# Fitting a minibinder to the sheet face of RsfS

The binder covered a largely hydrophobic stretch of β-sheet, with acidic residues at its edges and loops and a helical segment alongside, on the ribosomal silencing factor RsfS from Alphaproteobacteria. All structures and effects on binding were computed rather than measured.

Target sequence: MKNQNKIRELGNKERAIDIKDLVLSCLDRDKAEDVTLIDLEGKADFAHFMVVASGRSTRHVNSLAEKILADIKNEGFGGVGVEGMKEGNWVLIDALDVVIHIFIPEVRENYNIEKMWNFTLPVERTEA

Starting minibinder, 71 residues: GFREYPASDIEPDDIVLLRYANYPELVPVRVLGIPENEDRYLYIIEFEDGEIALARVFTDEFVLRLPRNRQ

Predicted complex (target, then binder):
Amino acid sequence: MKNQNKIRELGNKERAIDIKDLVLSCLDRDKAEDVTLIDLEGKADFAHFMVVASGRSTRHVNSLAEKILADIKNEGFGGVGVEGMKEGNWVLIDALDVVIHIFIPEVRENYNIEKMWNFTLPVERTEA
Amino acid sequence: GFREYPASDIEPDDIVLLRYANYPELVPVRVLGIPENEDRYLYIIEFEDGEIALARVFTDEFVLRLPRNRQ
């Protein structure tokens, strides 16, 4: 019954921006590839931002994930949910306000999770 | 058919029925993963057409799920 109250608490945009900026900086510093930021306002209610990136190998994907987790913890943004670390083909990090996906490129293309949240025209997809 | 179960009972491969922002009606999805942070889950879900998405569900909510065969 408290779902709406928790969604509003998650909606602190300033905190979300801080986490998002930290994550993007970490990905840039550690040479993640094809980094995409998706602002979810008006599109979904599970987070404020979704970040998608690629690593060159399972080791690189895991390394990127570990460094993001450490940075989030060190900055005091609280706990995280994590899925996929064992295999390193796809890692999802749930930081509440921001959700991060790190993929091997082949896996990223297969799942194509960013397609649904891309604000290009859904009927006529044009790569500009 | 779909019946209500506590969100904490949901497991990977369950089929759940969710209200999703981009869809006008409740949508059946397969749960692929259930990372948890604080008092909420982030379901990793697969639509019937194979697209992957995410849905936030609080740990104290109920979710519509198909009964499991041996469950």
């Amino acid at each position: 019954m408290k779902n709406q109250n928790k969604i509003r608490e998650l909606g602190n945009k300033e905190r979300a921006i801080d986490i998002k900026d930290l994550v993007l900086s970490c990905l840039d510093r550690d040479k993640a590839e094809d980094v995409t930021l998706i602002d979810l306002e008006g599109k979904a209610d599970f987070a404020h931002f979704m970040v998608v990136a690629s690593g060159r190998s399972t080791r690189h994907v895991n390394s990127l994930a570990e460094k993001i987790l450490a940075d989030i913890k060190n900055e005091g943004f609280g706990g995280v949910g994590v899925e996929g670390m064992k295999e390193g083909n796809w890692v999802l990090i749930d930081a509440l306000d921001v959700v991060i996906h790190i993929f091997i490129p082949e896996v990223r293309e297969n799942y194509n999770i960013e397609k649904m949240w891309n604000f290009t025209l859904p009927v006529e997809r044009t790569e500009a | 058919g779909f019946r209500e179960y506590p969100a904490s009972d949901i497991e990977p491969d369950d089929i759940v029925l969710l209200r999703y922002a981009n869809y006008p009606e409740l949508v059946p999805v397969r749960v692929l993963g259930i990372p948890e942070n604080e008092d909420r889950y982030l379901y990793i879900i697969e639509f019937e057409d194979g697209e992957i998405a995410l849905a936030r569900v609080f740990t104290d909510e109920f979710v519509l799920r198909l009964p499991r065969n041996r469950q």

At the start, binder Leu42, Ile44 and Leu54 lay over the patch around target Phe46, Leu92 and Val99, while binder Asn37 and Arg56 hydrogen-bonded to the target's backbone. Mutated positions always belong to the binder.

## Variant 1

The first mutations were p.Phe2Tyr/p.Pro35Ala/p.Ile52Val. Pro35 had rested on target Gly81 and Glu83, and Ile52 on target Tyr111 and Ile113; Phe2 had no stable contact. For this binder, the combination was predicted to help binding, and it became the working design.

The binder shifted, with Ala35 on target Leu92 and Val52 keeping the isoleucine's partners. Binder Arg40 gained hydrogen bonds to the backbone of target Phe46 and Leu96, so the smaller side chains may have allowed better seating.

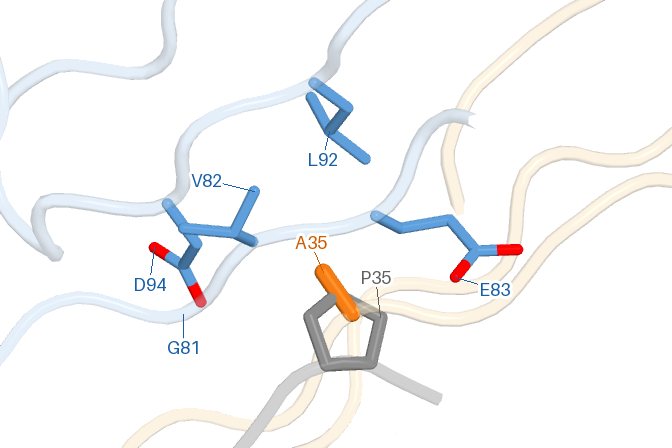
Binder p.Pro35Ala, old side chain gray and new orange, with target Gly81, Glu83 and Leu92 in blue. Dashes in these pictures mark polar contacts in a single prediction; the text follows the consensus of the predictions, so the two can differ.

## Variant 2

In p.Arg19Leu/p.Ala35Gly/p.Glu36Asp, Ala35 had packed against target Leu92, while Arg19 and Glu36 only grazed the target. When these mutations entered the working design, predicted binding was greatly weakened, and they were dropped.

The pose moved, and Gly35 scarcely reached target Leu92. Losing the methyl group and loosening the strand could both have contributed.

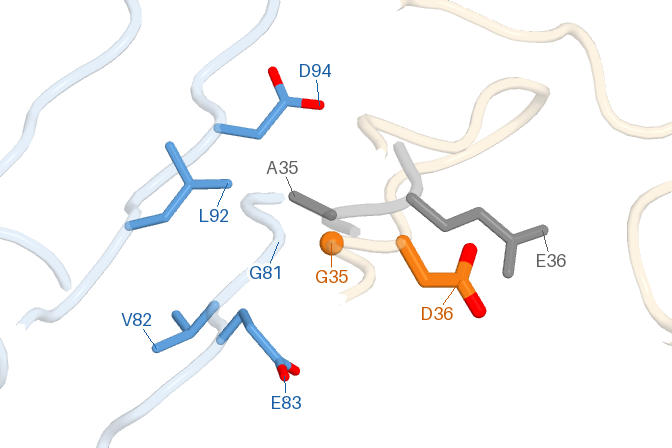
Binder p.Ala35Gly/p.Glu36Asp with target Gly81, Val82, Glu83 and Leu92.

## Variant 3

Next came p.Ala21Pro/p.Gly33Arg/p.Phe58Tyr. Ala21 had brushed the target's tail, Gly33 had skimmed target Glu83 and Trp90, and Phe58 lay against target Arg8. As far as predicted binding went, the set was beneficial, and it was kept.

In a shifted pose, Arg33 packed against target Glu83 and Trp90 and hydrogen-bonded to the latter's backbone. Tyr58 added a hydrogen bond to the backbone of target Arg8. Either could explain the gain; Pro21 made no lasting contact.

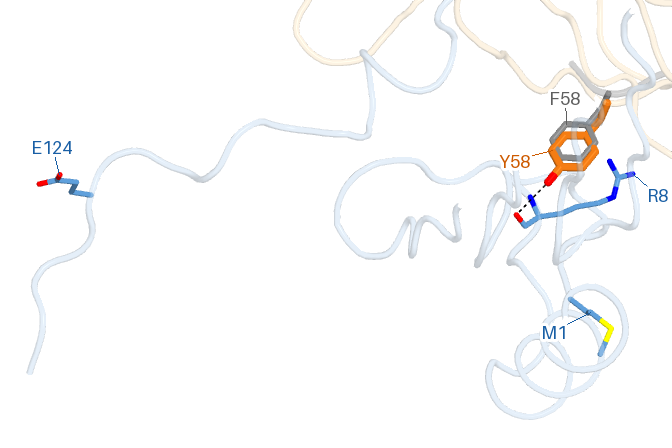
Binder p.Phe58Tyr with target Met1, Arg8 and Glu124.

## Variant 4

The set p.Arg33Gly/p.Glu51Asn/p.Arg56Lys removed the arginine beside target Trp90 and changed two salt-bridging residues, Glu51 (to target Lys115) and Arg56 (to target Asp45). For this binder, it was modelled as about binding-neutral, and the working design stood.

Asn51 hydrogen-bonded to target Lys115 and met Met116, while Lys56 preserved the salt bridge. Gly33 lost the arginine's contacts, which were apparently either dispensable or offset by the other mutations.

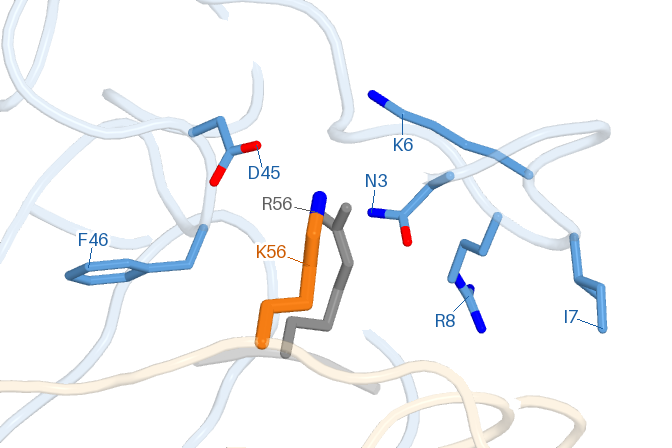
Binder p.Arg56Lys with target Arg8, Asp45 and Phe46.

## Variant 5

In p.Glu38Val/p.Arg40Ile/p.Phe47Tyr, the well-connected residue was Arg40, which bonded to the backbone of target Phe46 and Leu96 and paired with target Asp94. The other two touched only lightly. With these mutations in place, computed binding was much weaker, and they were discarded.

The binder could not be placed reliably. Isoleucine has neither arginine's charge nor its side-chain donors, making position 40 the leading suspect.

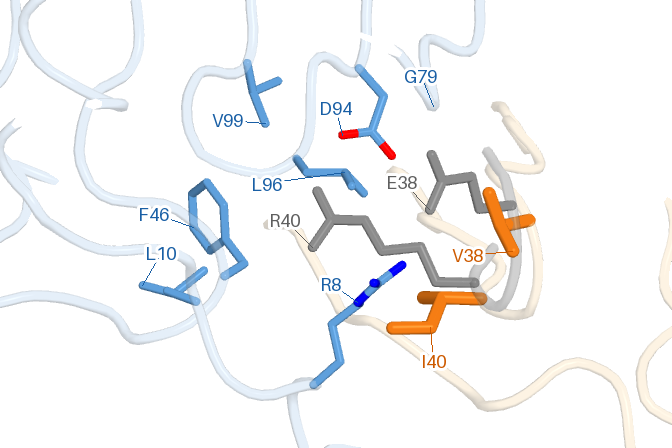
Binder p.Glu38Val/p.Arg40Ile with target Phe46, Gly79, Asp94 and Leu96.

## Variant 6

Before p.Tyr20Phe/p.Leu42Pro/p.Tyr58Met, Tyr20 grazed target Trp117, Leu42 sat among target Phe46, Asp94 and Val99, and Tyr58 held target Arg8. In terms of predicted binding, the set was severely detrimental and was not kept.

No trustworthy pose emerged. Proline lacks the amide hydrogen used in strand pairing, so Pro42 may have distorted the binder's sheet as well as removing central packing.

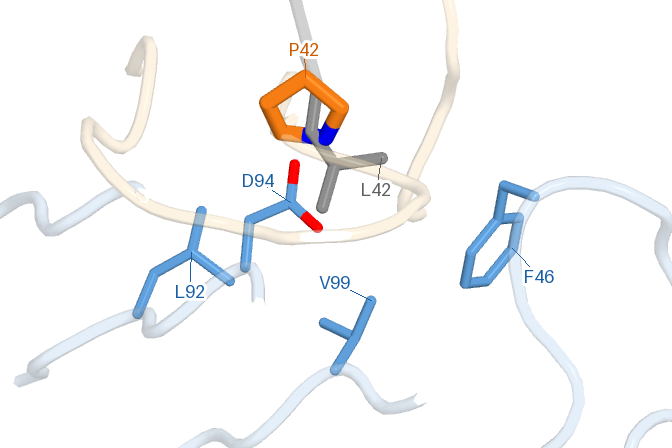
Binder p.Leu42Pro, laid onto the earlier pose, with target Phe46, Leu92, Asp94 and Val99.

## Variant 7

This variant carried p.Glu38Arg/p.Leu54Asp/p.Leu64Pro. Glu38 had brushed target Gly79 and Leu96, Leu54 had packed against target Phe46, Met50 and His101, and Leu64 had no regular partner. The mutations were predicted to help this binder's binding and were carried forward.

Asp54 stayed against target Phe46 and hydrogen-bonded to His101, while Arg38 bonded to the backbone of target Gly79. Binder Leu42 also regained target Leu92. A carboxylate is usually costly beside hydrophobic residues, but the histidine probably offered it a suitable polar partner.

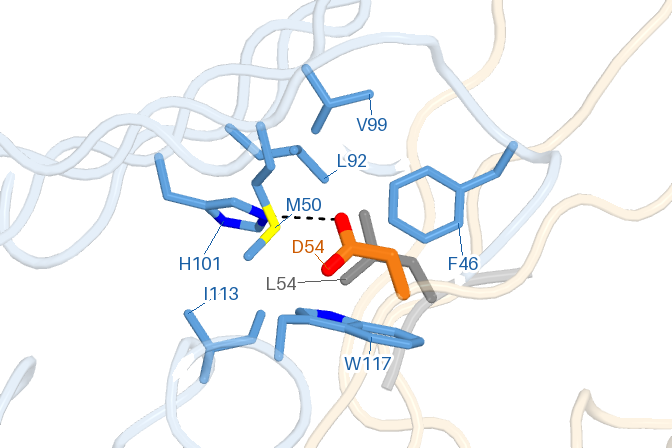
Binder p.Leu54Asp with target Phe46, Met50 and His101.

## Variant 8

The mutations p.Ile34His/p.Asn37Lys/p.Ile44Thr replaced Ile34, which skimmed target Glu83; Asn37, bonded to the backbone of target Gly79 and Asp94; and Ile44, against target Trp90, Leu92 and Ile113. Once they were introduced, modelled binding fell sharply, and the working design was retained.

The pose was too uncertain to read. Lysine may have been too long for the asparagine's site, and threonine too polar for the isoleucine's.

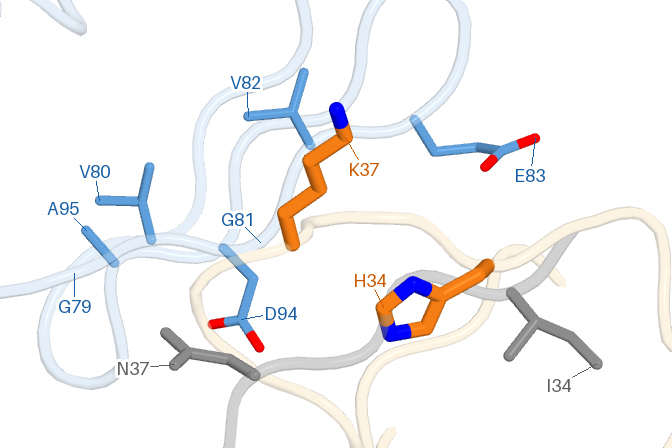
Binder p.Ile34His/p.Asn37Lys, laid onto the earlier pose, with target Gly79, Glu83 and Asp94.

## Variant 9

Three phenylalanines came with p.Arg38Phe/p.Leu42Phe/p.Tyr58Phe. Arg38 and Tyr58 had bonded to the target backbone at Gly79 and Arg8 respectively, and Leu42 had touched target Phe46, Leu92, Asp94 and Val99. For expected binding, this was strongly detrimental, and it was set aside.

Those hydrogen bonds vanished, as phenylalanine's side chain cannot make them. Phe42 kept the leucine's neighbours, though its bulk may have fitted them less well.

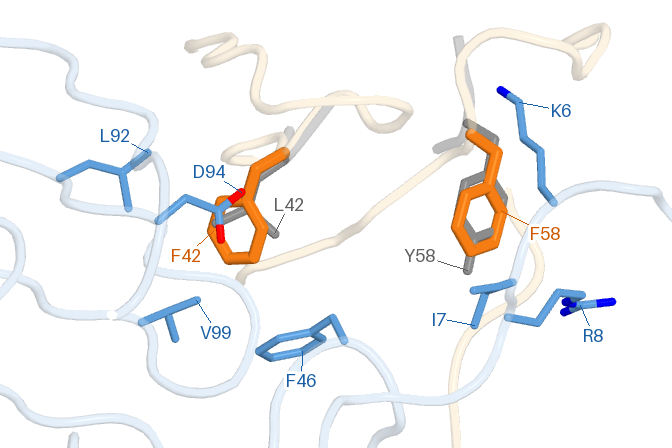
Binder p.Leu42Phe/p.Tyr58Phe with target Arg8, Phe46, Leu92 and Val99.

## Variant 10

With p.Asn22Phe/p.Arg40Pro/p.Ala53Val, the arginine paired with target Asp94 was replaced again. Ala53 had rested on target Met116, and Asn22 had no persistent contact. The set was predicted to hinder binding greatly and was dropped.

There was no dependable pose, as in variant 5. Losing Arg40 was the common thread, although proline in a strand or crowding at position 53 could have added to the cost.

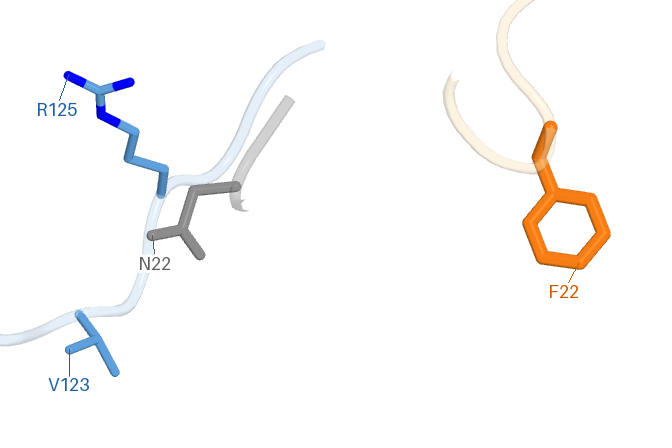
Binder p.Asn22Phe, laid onto the earlier pose, with target Val123 and Arg125.

## Variant 11

In p.Ile34Arg/p.Asp39Trp/p.Leu42Phe, Ile34 had grazed target Glu83, Asp39 had leaned on target Ile7, and Leu42 had occupied the central patch. On adding these mutations, predicted binding was far weaker, so none was kept.

Trp39 lay on target Leu96, and binder Asn37 traded its bonds to the target backbone for one to the Asp94 side chain. Phe42 again kept the same partners. Its presence in two poor variants suggested a size limit, without isolating one.

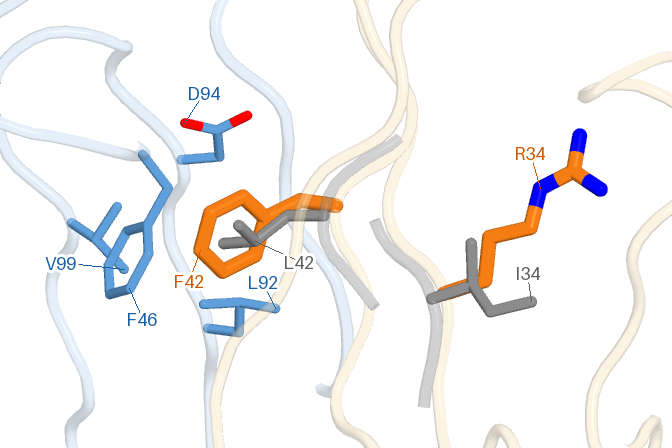
Binder p.Ile34Arg/p.Leu42Phe with target Phe46, Leu92, Asp94 and Val99.

## Variant 12

The set p.Arg40Gln/p.Arg56Gln/p.Tyr58Leu changed the arginines paired with target Asp94 and Asp45, and the tyrosine bonded to target Arg8. As far as computed binding went, it was highly detrimental and was discarded.

The binder shifted. Gln40 still hydrogen-bonded to target Asp94, but the salt bridges and backbone bonds from these positions were gone. Neutral amides seemed poor substitutes for cations beside these aspartates.

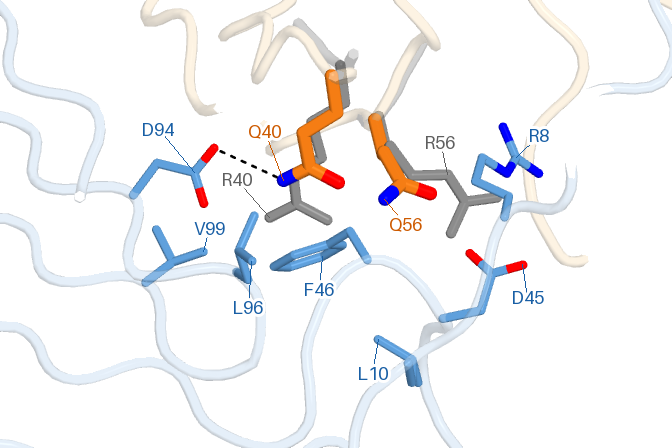
Binder p.Arg40Gln/p.Arg56Gln with target Asp45, Phe46, Asp94 and Leu96.

## Variant 13

Of the residues changed by p.Asn22Tyr/p.Pro24Lys/p.Asn37Leu, only Asn37 had steady contacts, including its bonds to the backbone of target Gly79 and Asp94. For this binder, the mutations hindered predicted binding, and they were left behind.

Leu37 packed against target Val80, Asp94 and Leu96 without hydrogen bonding, while Tyr22 and Lys24 made little or no contact. Packing alone probably could not replace the amide's bonds.

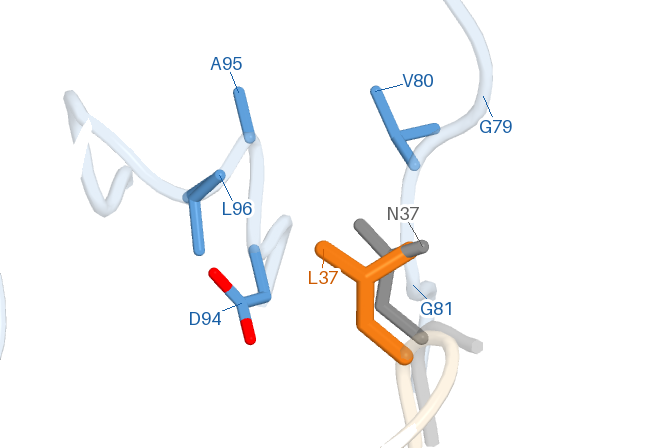
Binder p.Asn37Leu with target Gly79, Val80, Asp94 and Leu96.

## Variant 14

Before p.Tyr20Phe/p.Ala35Ile/p.Arg56Pro, Tyr20 lay on target Met116 and Trp117, Ala35 on target Leu92, and Arg56 on target Asp45 and Phe46. When the set went into the working design, modelled binding weakened drastically, and it was not adopted.

Ile35 reached more of the target, but binder Leu42 lost target Leu92, perhaps wedged away by the larger side chain. Phe20 disengaged, and Pro56 gave up target Asp45, so several causes were plausible.

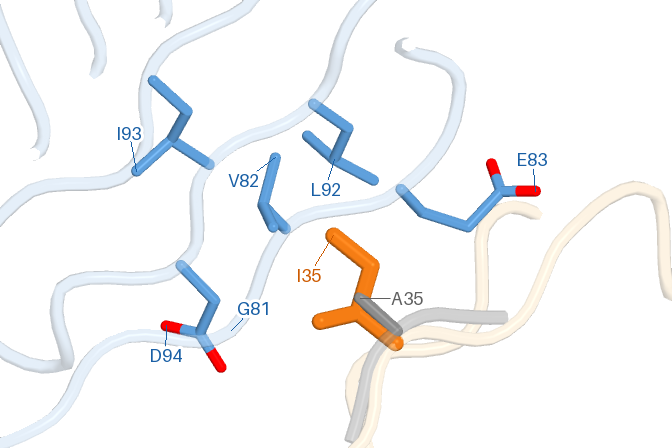
Binder p.Ala35Ile with target Gly81, Glu83, Leu92 and Asp94.

## Variant 15

The mutations p.Asn37Phe/p.Arg56Tyr/p.Tyr58His each replaced a residue bonded to the target backbone: at Gly79 and Asp94, at Asp45, and at Arg8. For predicted binding they were very detrimental, and the working design stood.

In the altered pose, Phe37 and Tyr56 found packing partners but no hydrogen bonds, and His58 lost steady contact. Again, added bulk apparently failed to compensate for polar anchoring.

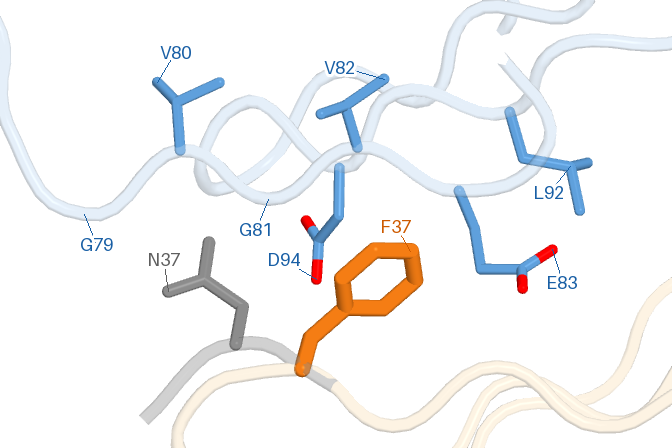
Binder p.Asn37Phe with target Gly81, Val82, Glu83 and Asp94.

## Variant 16

The set p.Glu11Arg/p.Ile44Val/p.Glu51Asn/p.Arg56Lys repeated two mutations from variant 4. Glu11 had no stable partner, Ile44 touched target Trp90, Leu92 and Ile113, and Glu51 and Arg56 paired with target Lys115 and Asp45. Together the mutations were predicted to help binding, and they were kept.

Val44 retained only target Trp90, and Asn51 rested on target Met116. Lys56 held the backbone of target Asp45 without a salt bridge. These contacts did not explain the gain, though a more positive binder might suit the acidic surface.

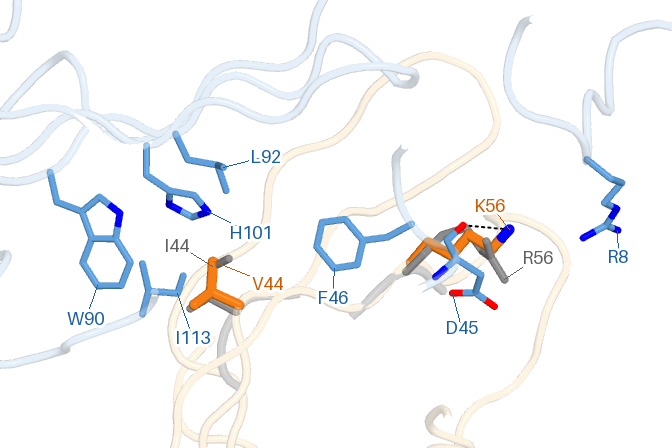
Binder p.Ile44Val/p.Arg56Lys with target Asp45, Phe46, Trp90 and Leu92.

## Variant 17

In p.Val52Pro/p.Lys56His/p.Tyr58Arg, the old residues had engaged target Ile113, Asp45 and Arg8, respectively. With these substitutions, expected binding was weakened, and they were dropped.

Pro52 kept target Ile113 and His56 still hydrogen-bonded to target Asp45, but Arg58 merely brushed target Lys6. The likeliest cost was exchanging the tyrosine's backbone bond for a positive charge near a basic loop.

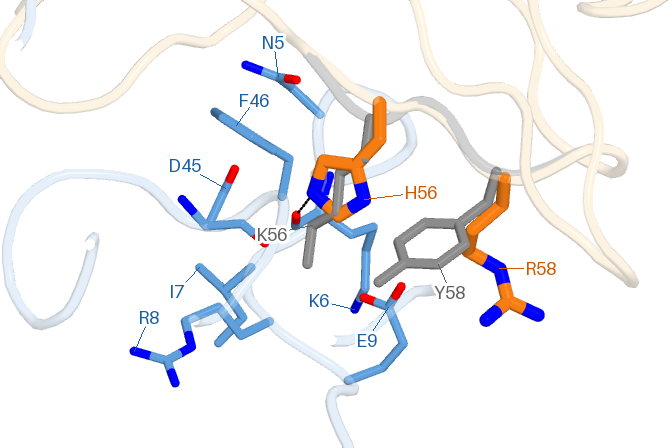
Binder p.Lys56His/p.Tyr58Arg with target Lys6, Arg8, Asp45 and Phe46.

## Variant 18

The mutations p.Leu42Asn/p.Val52Leu/p.Asp54Lys replaced Leu42 on the central patch, Val52 on target Ile113, and Asp54, bonded to target His101. As for computed binding, they were heavily detrimental and were not kept.

No reliable placement was found. A polar amide on the hydrophobic patch and a reversed charge beside the histidine were both plausible causes.

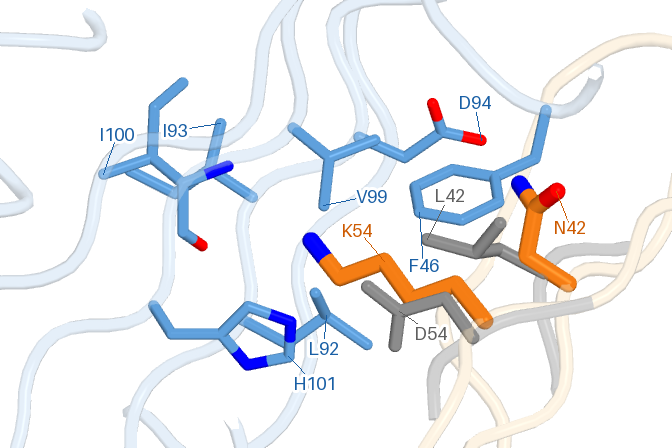
Binder p.Leu42Asn/p.Asp54Lys, laid onto the earlier pose, with target Phe46, Leu92, Val99 and His101.

## What RsfS wants from a binder

The best design was variant 16, which also carried the mutations of variants 1, 3 and 7. Its predicted binding was far better than the starting design's, and its interface was modelled with confidence.

Final sequence: GYREYPASDIRPDDIVLLRYPNYPELVPVRVLRIAENRDRYLYVIEFEDGNVADAKVYTDEFVPRLPRNRQ

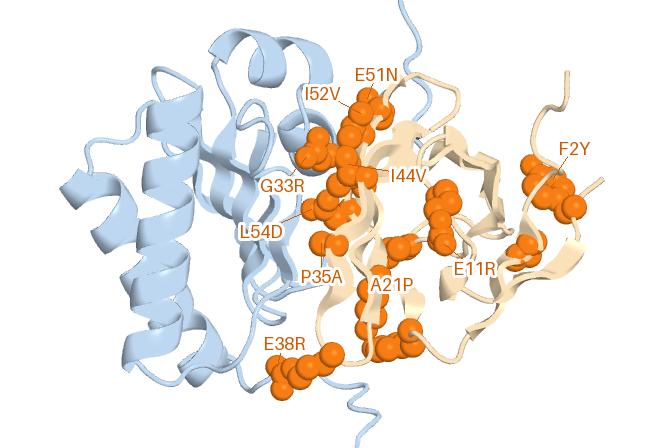
The final complex, with the target pale blue, the binder pale orange and side chains that differ from the start as orange spheres.

Because mutations came in groups, each positional preference is an inference. The predictions favor a moderately sized aliphatic core on the binder: Leu42 against target Phe46, Leu92 and Val99, a small Ala35 over target Leu92, and valines at 44 and 52 against target Trp90 and Ile113.

Around it, they favor polar side chains that grip the target's backbone: binder Asn37 at target Gly79 and Asp94, binder Arg40 at target Phe46 and Leu96 with a salt bridge to Asp94, and binder Tyr58 at target Arg8. Binder position 56 suits lysine or arginine beside target Asp45, and position 54 accommodates aspartate beside target His101.

They disfavor trading those polar anchors for hydrophobic bulk, putting proline in the contacting strands, using glycine or isoleucine at binder position 35, and making binder position 42 aromatic or polar.